Student: The target is an HTH iclR-type domain-containing protein from Halobacteria, or possibly one domain of it. The site spans helices, strands and a loop, and the binder is a nanobody.

Target sequence: MRKSGSWMTIWDDRILEYIRKEDSGSPKQLAESGYVRVSKSHVSRRLRTLAEHGLLTHLGNGVYVITERGEAYLDGELDTGEAGSDASLEADSGNGDGNEG

Starting binder: EVQLVESGGGVVQPGGSLRLSCAASGFTLSGYSVYWYRQAAGIERELIATILSNGTIYYVDSVKGRFTISRDNSENTMYLQMNSLRAEDTGLYYCARRDRGGPAAFYWGQGTLVTVSS

Structure prediction before any mutation:
Amino acid sequence: MRKSGSWMTIWDDRILEYIRKEDSGSPKQLAESGYVRVSKSHVSRRLRTLAEHGLLTHLGNGVYVITERGEAYLDGELDTGEAGSDASLEADSGNGDGNEG
Amino acid sequence: EVQLVESGGGVVQPGGSLRLSCAASGFTLSGYSVYWYRQAAGIERELIATILSNGTIYYVDSVKGRFTISRDNSENTMYLQMNSLRAEDTGLYYCARRDRGGPAAFYWGQGTLVTVSS
Repeated sequence: MRKSGSWMTIWDDRILEYIRKEDSGSPKQLAESGYVRVSKSHVSRRLRTLAEHGLLTHLGNGVYVITERGEAYLDGELDTGEAGSDASLEADSGNGDGNEG
Repeated sequence: EVQLVESGGGVVQPGGSLRLSCAASGFTLSGYSVYWYRQAAGIERELIATILSNGTIYYVDSVKGRFTISRDNSENTMYLQMNSLRAEDTGLYYCARRDRGGPAAFYWGQGTLVTVSS
């Protein structure tokens, strides 16, 4: 079972799953993939956030690949909400679990 | 047995060049996504360049224009040409292979050390 920190949204799992399967992903590819039902700009923000938390690597030109940490998360081996996570990012409003979509 | 062996690391002055090699055995490089990572002291490994399984090449912004990844299929060897080296390029350089379409399996080399110092 995956152990998702409060900073994560349901779309983050789908983004990571797409990239694991397809080897890479960009906002355009993901918005067109059917894995998400949010805008390209929303996907772009989630990709940056996932990379900031170490689950993806940004290769430039908006292309991302999955990291070992991202694989561990999808396999239920990593808790993205554990102490030492970047908890300061949780102070922003707009942490809208379940309202995106 | 899948093996990846890096070589070509060494000590170089800022602005210098090195070429790293990654010799693969037990699999054919052209069938897989292959990667160069680096690790500076006290930091997690970071991806710097890749040739994806479809042949597409990407670099992270910090190395674009300075580093070139390539592959020689006849020698089953991947290369990283590093030019205009900077002190922040110092680290242990790894090549890696990733399996596609299943639970993650990264296969890592042992690493080769690059030191950029004056």

How do they meet?

Tutor: All structures and binding effects here are computed, not measured. Numbering runs sequentially along each chain. Binder S33, S53 and R98 converge on target D23, binder L47, T50 and Y58 cover the strands, and binder R45, F106 and W108 meet target E68. We compare each mutant with the parent, the best design so far.

Student: Is the interaction likely to be reinforced by R98W?

Tutor: No, it is predicted to be undermined. In CDR3, R98 forms salt bridges with target D23 and E71 and hydrogen-bonds to the backbone of target R20. Tryptophan cannot form those bridges, which may explain the loss, though its placement is uncertain.

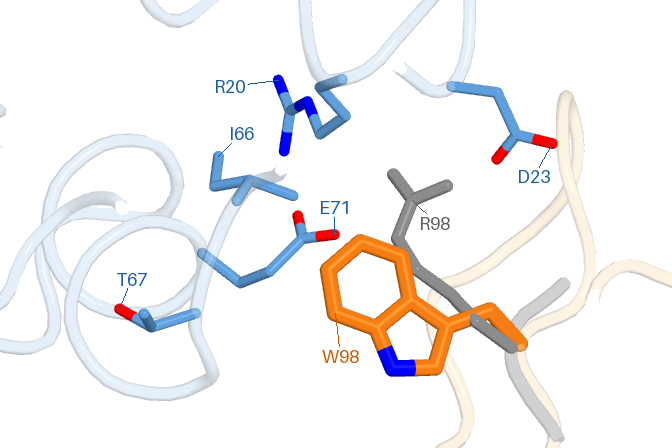
R98W overlaid on the parent's pose, with the old side chain gray, the new one orange, and target residues including R20, D23 and E71 blue. Only one of the repeated predictions is pictured each time, with dashes for its possible hydrogen bonds; the text counts only contacts that most of the models share.

Student: Does Y35H weaken or strengthen binding?

Tutor: Neither; predicted binding is steady. Y35 in CDR1 only grazes target D23, so there may be little to lose. The histidine cannot be placed reliably.

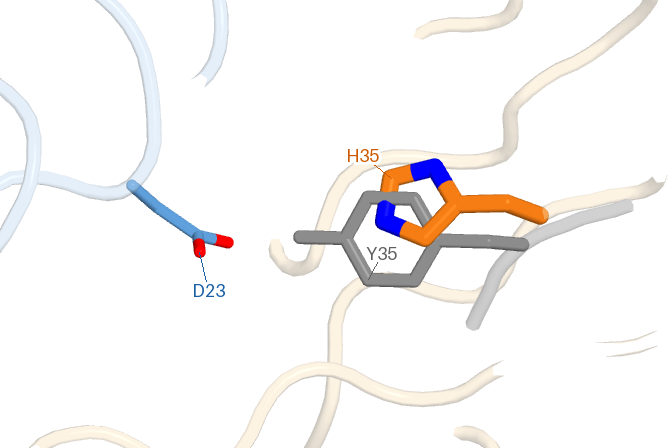
Y35H with target D23.

Student: Imagine a mutant differing only by R98E and R100Y. How would its affinity compare?

Tutor: Lower affinity is predicted. Both CDR3 arginines go, including R100, which brushes target K21 and D23. The new geometry is unclear, but glutamate at 98 would plausibly repel target D23 and E71.

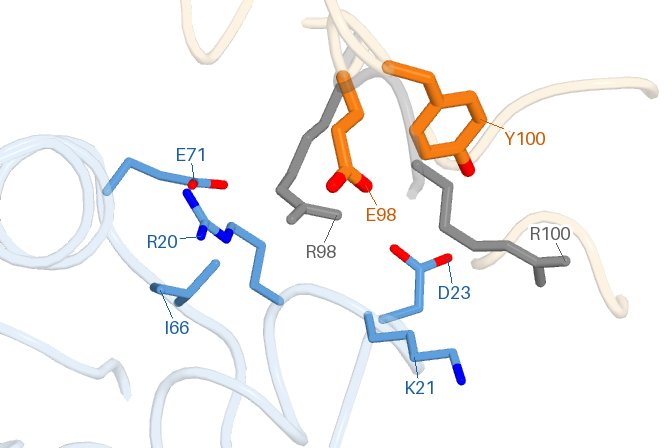
R98E and R100Y on the parent's pose, with target K21, D23 and E71.

Student: Would the Y58F, G102Q mutant bind less well than the parent?

Tutor: No, about as well, by prediction. In CDR2, phenylalanine keeps tyrosine's packing against target L59 and V63, suggesting that this hydrophobic patch needs no hydroxyl. Q102 in CDR3 skims target R20 and E71, while binder R98 stops packing against R20.

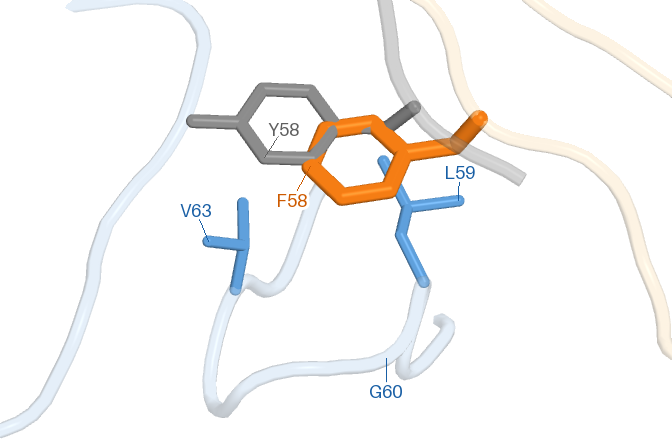
Y58F with target L59, G60 and V63.

Student: Are Y58F and P103A likely to reinforce the interaction?

Tutor: No, it is expected to stay as is. The ring still rests on target L59 and V63, and CDR3 position 103 has no lasting target contact with either side chain.

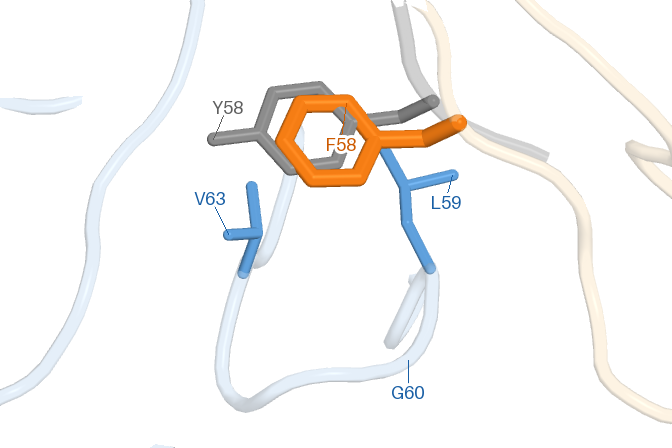
Y58F beside target L59 and V63.

Student: Do S33R and Y58W weaken or strengthen binding?

Tutor: They weaken predicted binding. S33 in CDR1 hydrogen-bonds to target D23, and binder Y58 lies on the hydrophobic patch. Both replacements are bulkier, so crowding is possible, but there is no dependable pose, and neither can be singled out.

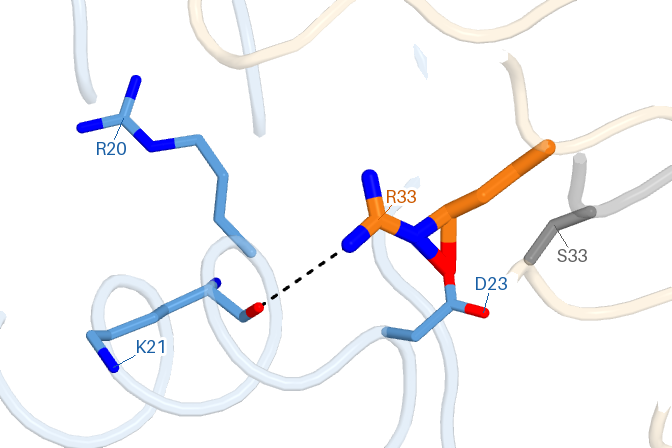
S33R with target R20, K21 and D23.

Student: Suppose only R100E and A104W change. How does affinity compare?

Tutor: Computed affinity is lower. In CDR3, R100 lightly touches target K21 and D23, and A104 target E71. An added acid or a large ring might sit badly by this largely acidic surface, though the new contacts are unresolved.

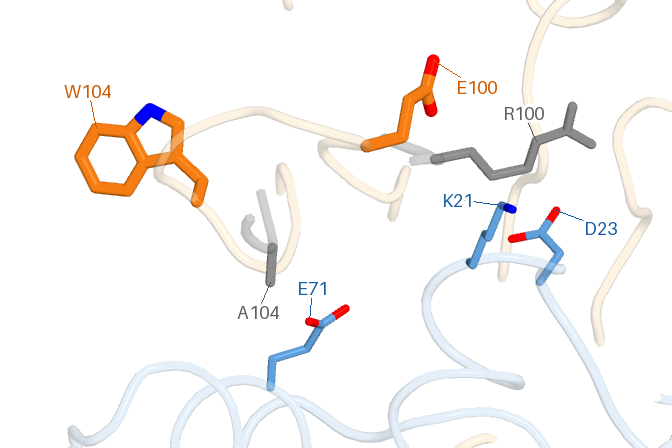
R100E and A104W on the parent's pose, with target K21, D23 and E71.

Student: Would the G101A, G102D mutant bind less well?

Tutor: Yes, less well, as modelled. Of these CDR3 glycines, only G101 even brushes the target, at R20, and the mutant's pose is uncertain. Contacts don't explain the loss.

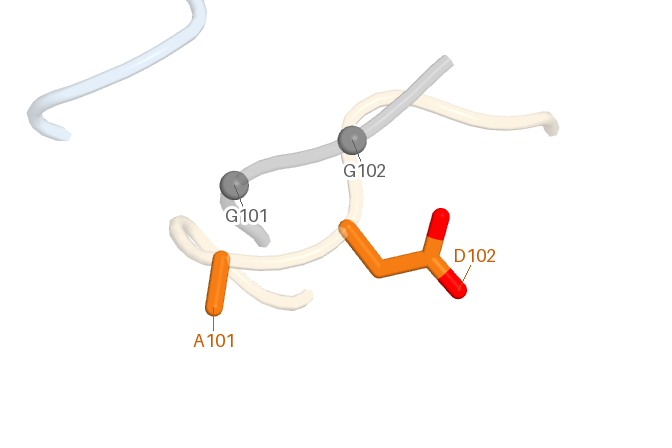
G101A and G102D, with no target residue near enough to draw.

Student: Is the interaction likely to be reinforced by S33E and L52V?

Tutor: No, the prediction has it undermined. S33E puts an acid where serine hydrogen-bonds to target D23, suggesting repulsion. L52V also shortens a CDR2 side chain that grazes target S24 and V65. Neither new residue is placed with confidence.

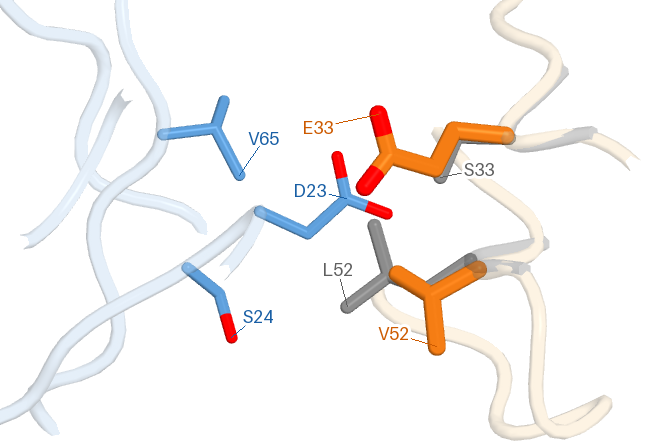
S33E and L52V on the parent's pose, with target D23, S24 and V65.

Student: Do Y58F and F106D weaken or strengthen binding?

Tutor: They are predicted to weaken it. F106 in CDR3 lies against target E68, so aspartate would replace a packing surface with a like charge. No reliable pose emerges, but Y58F is tolerated in other pairs, making F106D the likelier cause.

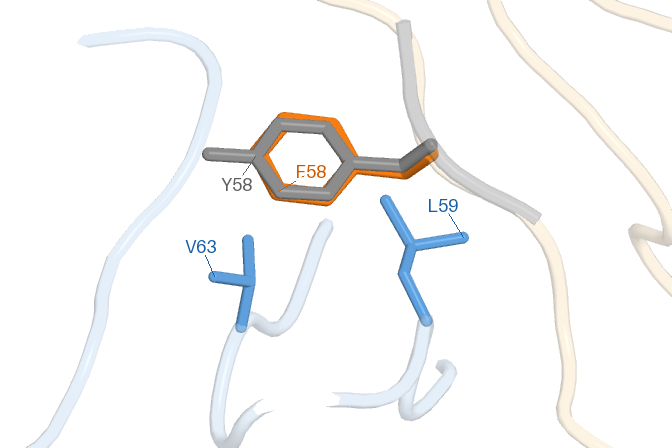
Y58F on the parent's pose, with target L59 and V63.

Student: Picture the parent with just V34M and I57T. How would affinity compare?

Tutor: Predicted affinity is comparable. Position 34 in CDR1 and position 57 in CDR2 make no persistent target contact before or after.

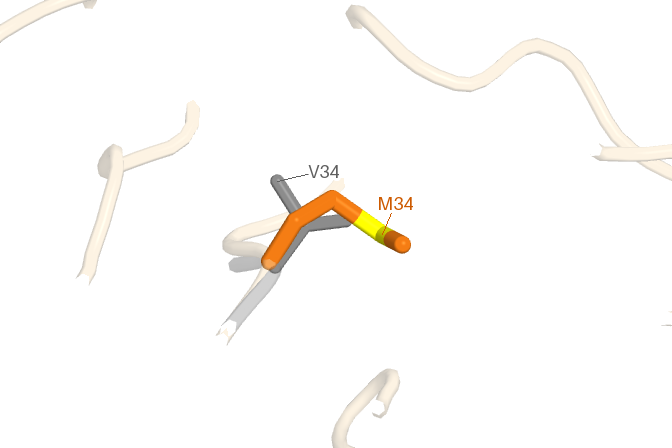
V34M with the parent overlaid on the new pose and no target residue close enough to show.

Student: Would the G31K, F106Y mutant bind less well?

Tutor: No, it is expected to bind about as well. G31 in CDR1 has no stable target contact. Tyrosine at 106 retains a ring that could still lie against target E68, although the pose is too uncertain to confirm that.

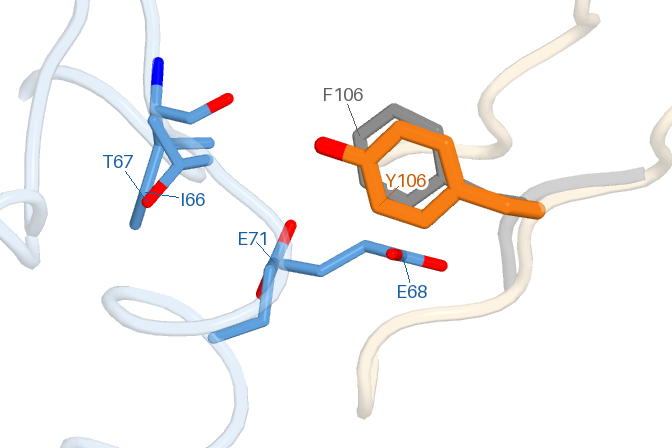
F106Y on the parent's pose, with target T67, E68 and E71.

Student: Are S33K and G101Y likely to reinforce the interaction?

Tutor: No, they are predicted to undermine it, and the starting design remains the parent. Large side chains replace small ones beside target D23 and R20, with no clear new arrangement. Arginine, glutamate and lysine at binder position 33 all accompany losses, hinting that size matters, though each comes with another substitution.

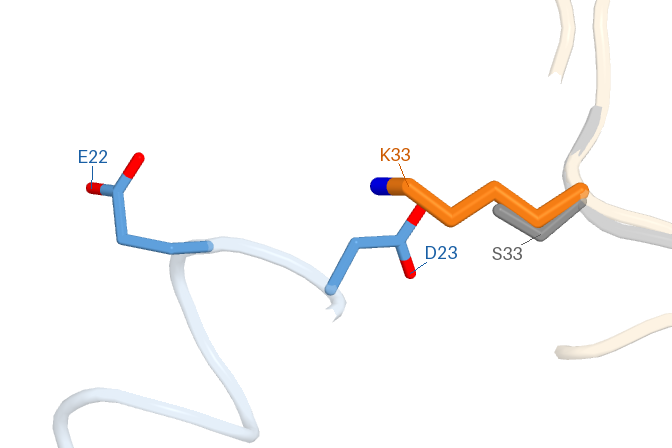
S33K on the parent's pose, with target E22 and D23.

Student: Do G101E and A105H weaken or strengthen binding?

Tutor: They strengthen predicted binding, and this mutant becomes the parent. In CDR3, A105 has no regular partner, whereas histidine lies against target E71 and hydrogen-bonds to both E71 and D75. Position 101 loses its faint touch on target R20. Elsewhere, binder R100 gains a salt bridge to target D23, and binder F106 gains packing against target T67. A hydrogen-bond donor reaching those helical acids plausibly helps, but the substitutions aren't separated.

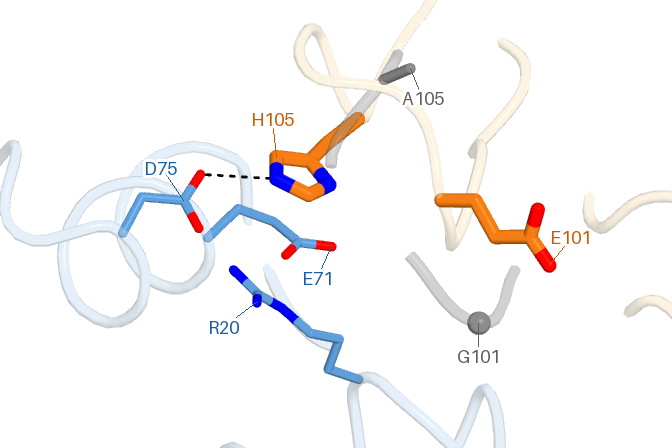
A105H and G101E with target R20, E71 and D75.

Student: Imagine this parent with only S53R added. How would affinity compare?

Tutor: Predicted affinity is higher, so S53R is carried forward. In CDR2, serine hydrogen-bonds to target D23; arginine instead packs against it and forms a salt bridge. Binder R100 loses its own bridge to D23, so the new charge pairing apparently outweighs what is given up.

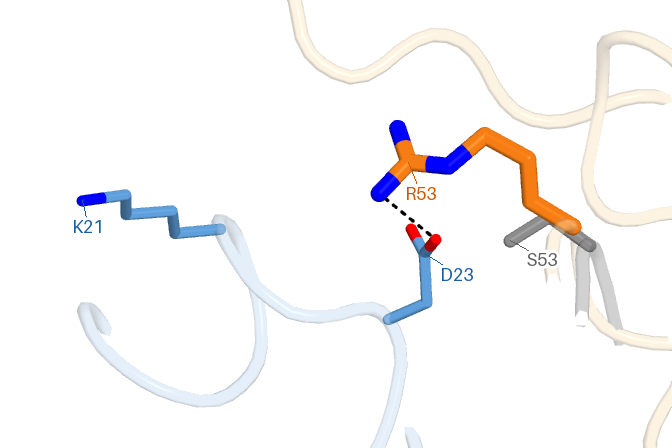
S53R with target K21 and D23.

Student: Would the R98Y, H105Q mutant bind less well than that parent?

Tutor: Yes, far less well, by prediction. Tyrosine gives up arginine's salt bridges to target D23 and E71, though it packs against both, hydrogen-bonds to E71 and keeps the bond to target R20's backbone. Glutamine preserves histidine's packing against target E71 and bond to D75, and binder T50 gains contact with target L59. Lost charge pairing may contribute, but the contacts don't readily explain so large a drop.

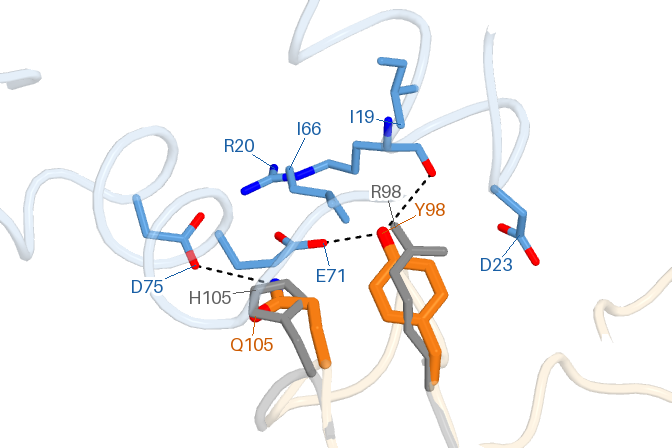
R98Y and H105Q with target R20, D23, I66, E71 and D75.

Student: Is the interaction likely to be reinforced by R98Y and R100G?

Tutor: Yes, it is predicted to be reinforced, and both substitutions join the parent. The pose shifts. Y98 packs against target D23, I66 and E71 and hydrogen-bonds to E71, without arginine's bridges or its bond to target R20. Position 100 touches the target only lightly either way. Binder S33 gains packing against target D23 as binder R53 loses it. Perhaps glycine lets CDR3 settle around the ring; tyrosine's value seems to depend on the accompanying substitution.

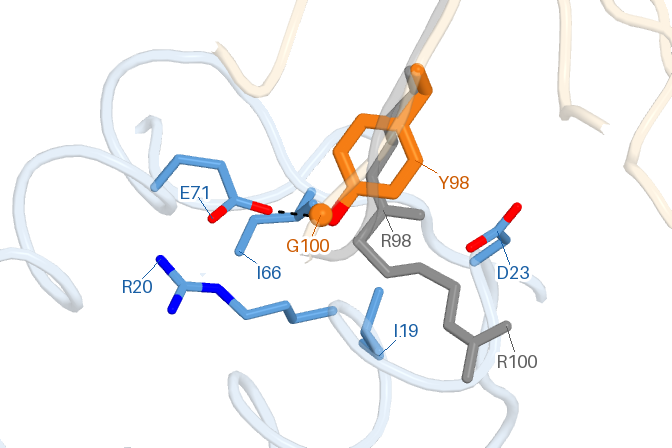
R98Y and R100G with the parent overlaid on the new pose, beside target R20, D23, I66 and E71.

Student: Do Y58F and H105S weaken or strengthen binding?

Tutor: They weaken computed binding, so the parent stays. F58 still covers target L59 and V63. Serine at 105 touches and hydrogen-bonds to target E71, but histidine's bond to target D75 is gone. Since Y58F is tolerated elsewhere, serine's shorter reach is the likelier explanation.

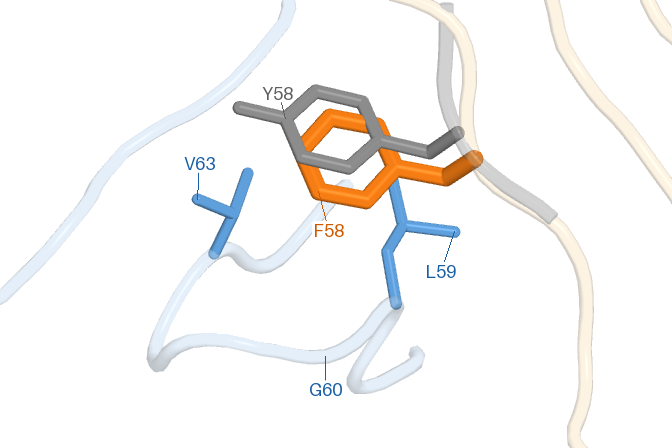
Y58F against target L59, G60 and V63.

Student: Which design is best overall?

Tutor: The one carrying S53R, R98Y, R100G, G101E and A105H. It is predicted to bind far better than the start, with a confidently modelled interface.

Final binder: EVQLVESGGGVVQPGGSLRLSCAASGFTLSGYSVYWYRQAAGIERELIATILRNGTIYYVDSVKGRFTISRDNSENTMYLQMNSLRAEDTGLYYCARYDGEGPAHFYWGQGTLVTVSS

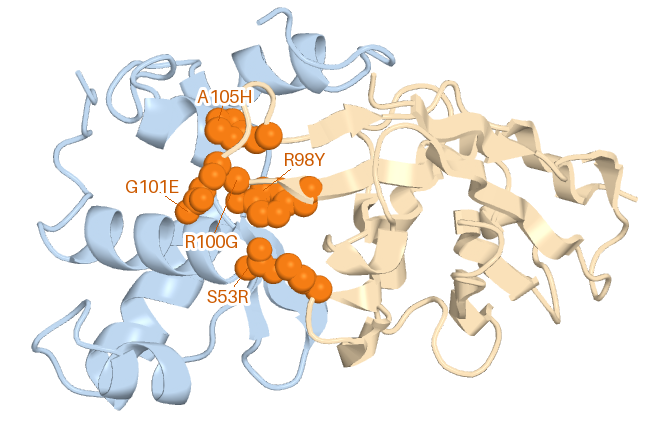
The whole final complex, with the target pale blue, the binder pale orange and side chains that differ from the start as orange spheres.

Student: What does this target want from a binder?

Tutor: The predictions favor partners for its acids. Target D23 takes a small hydrogen-bonding serine at binder position 33 and arginine at 53. Target E71 takes tyrosine at 98, favored together with glycine at 100, and histidine at 105, which also reaches target D75.

They also favor keeping broad packing surfaces: binder L47 against target T57 and L59, tyrosine or phenylalanine at 58 over target L59 and V63, and aromatic rings at 106 and 108 against target E68.

Mostly from paired substitutions, they suggest avoiding long charged side chains at binder position 33, acids at 98 or 106, tryptophan at 98, and shortening the side chain at 105.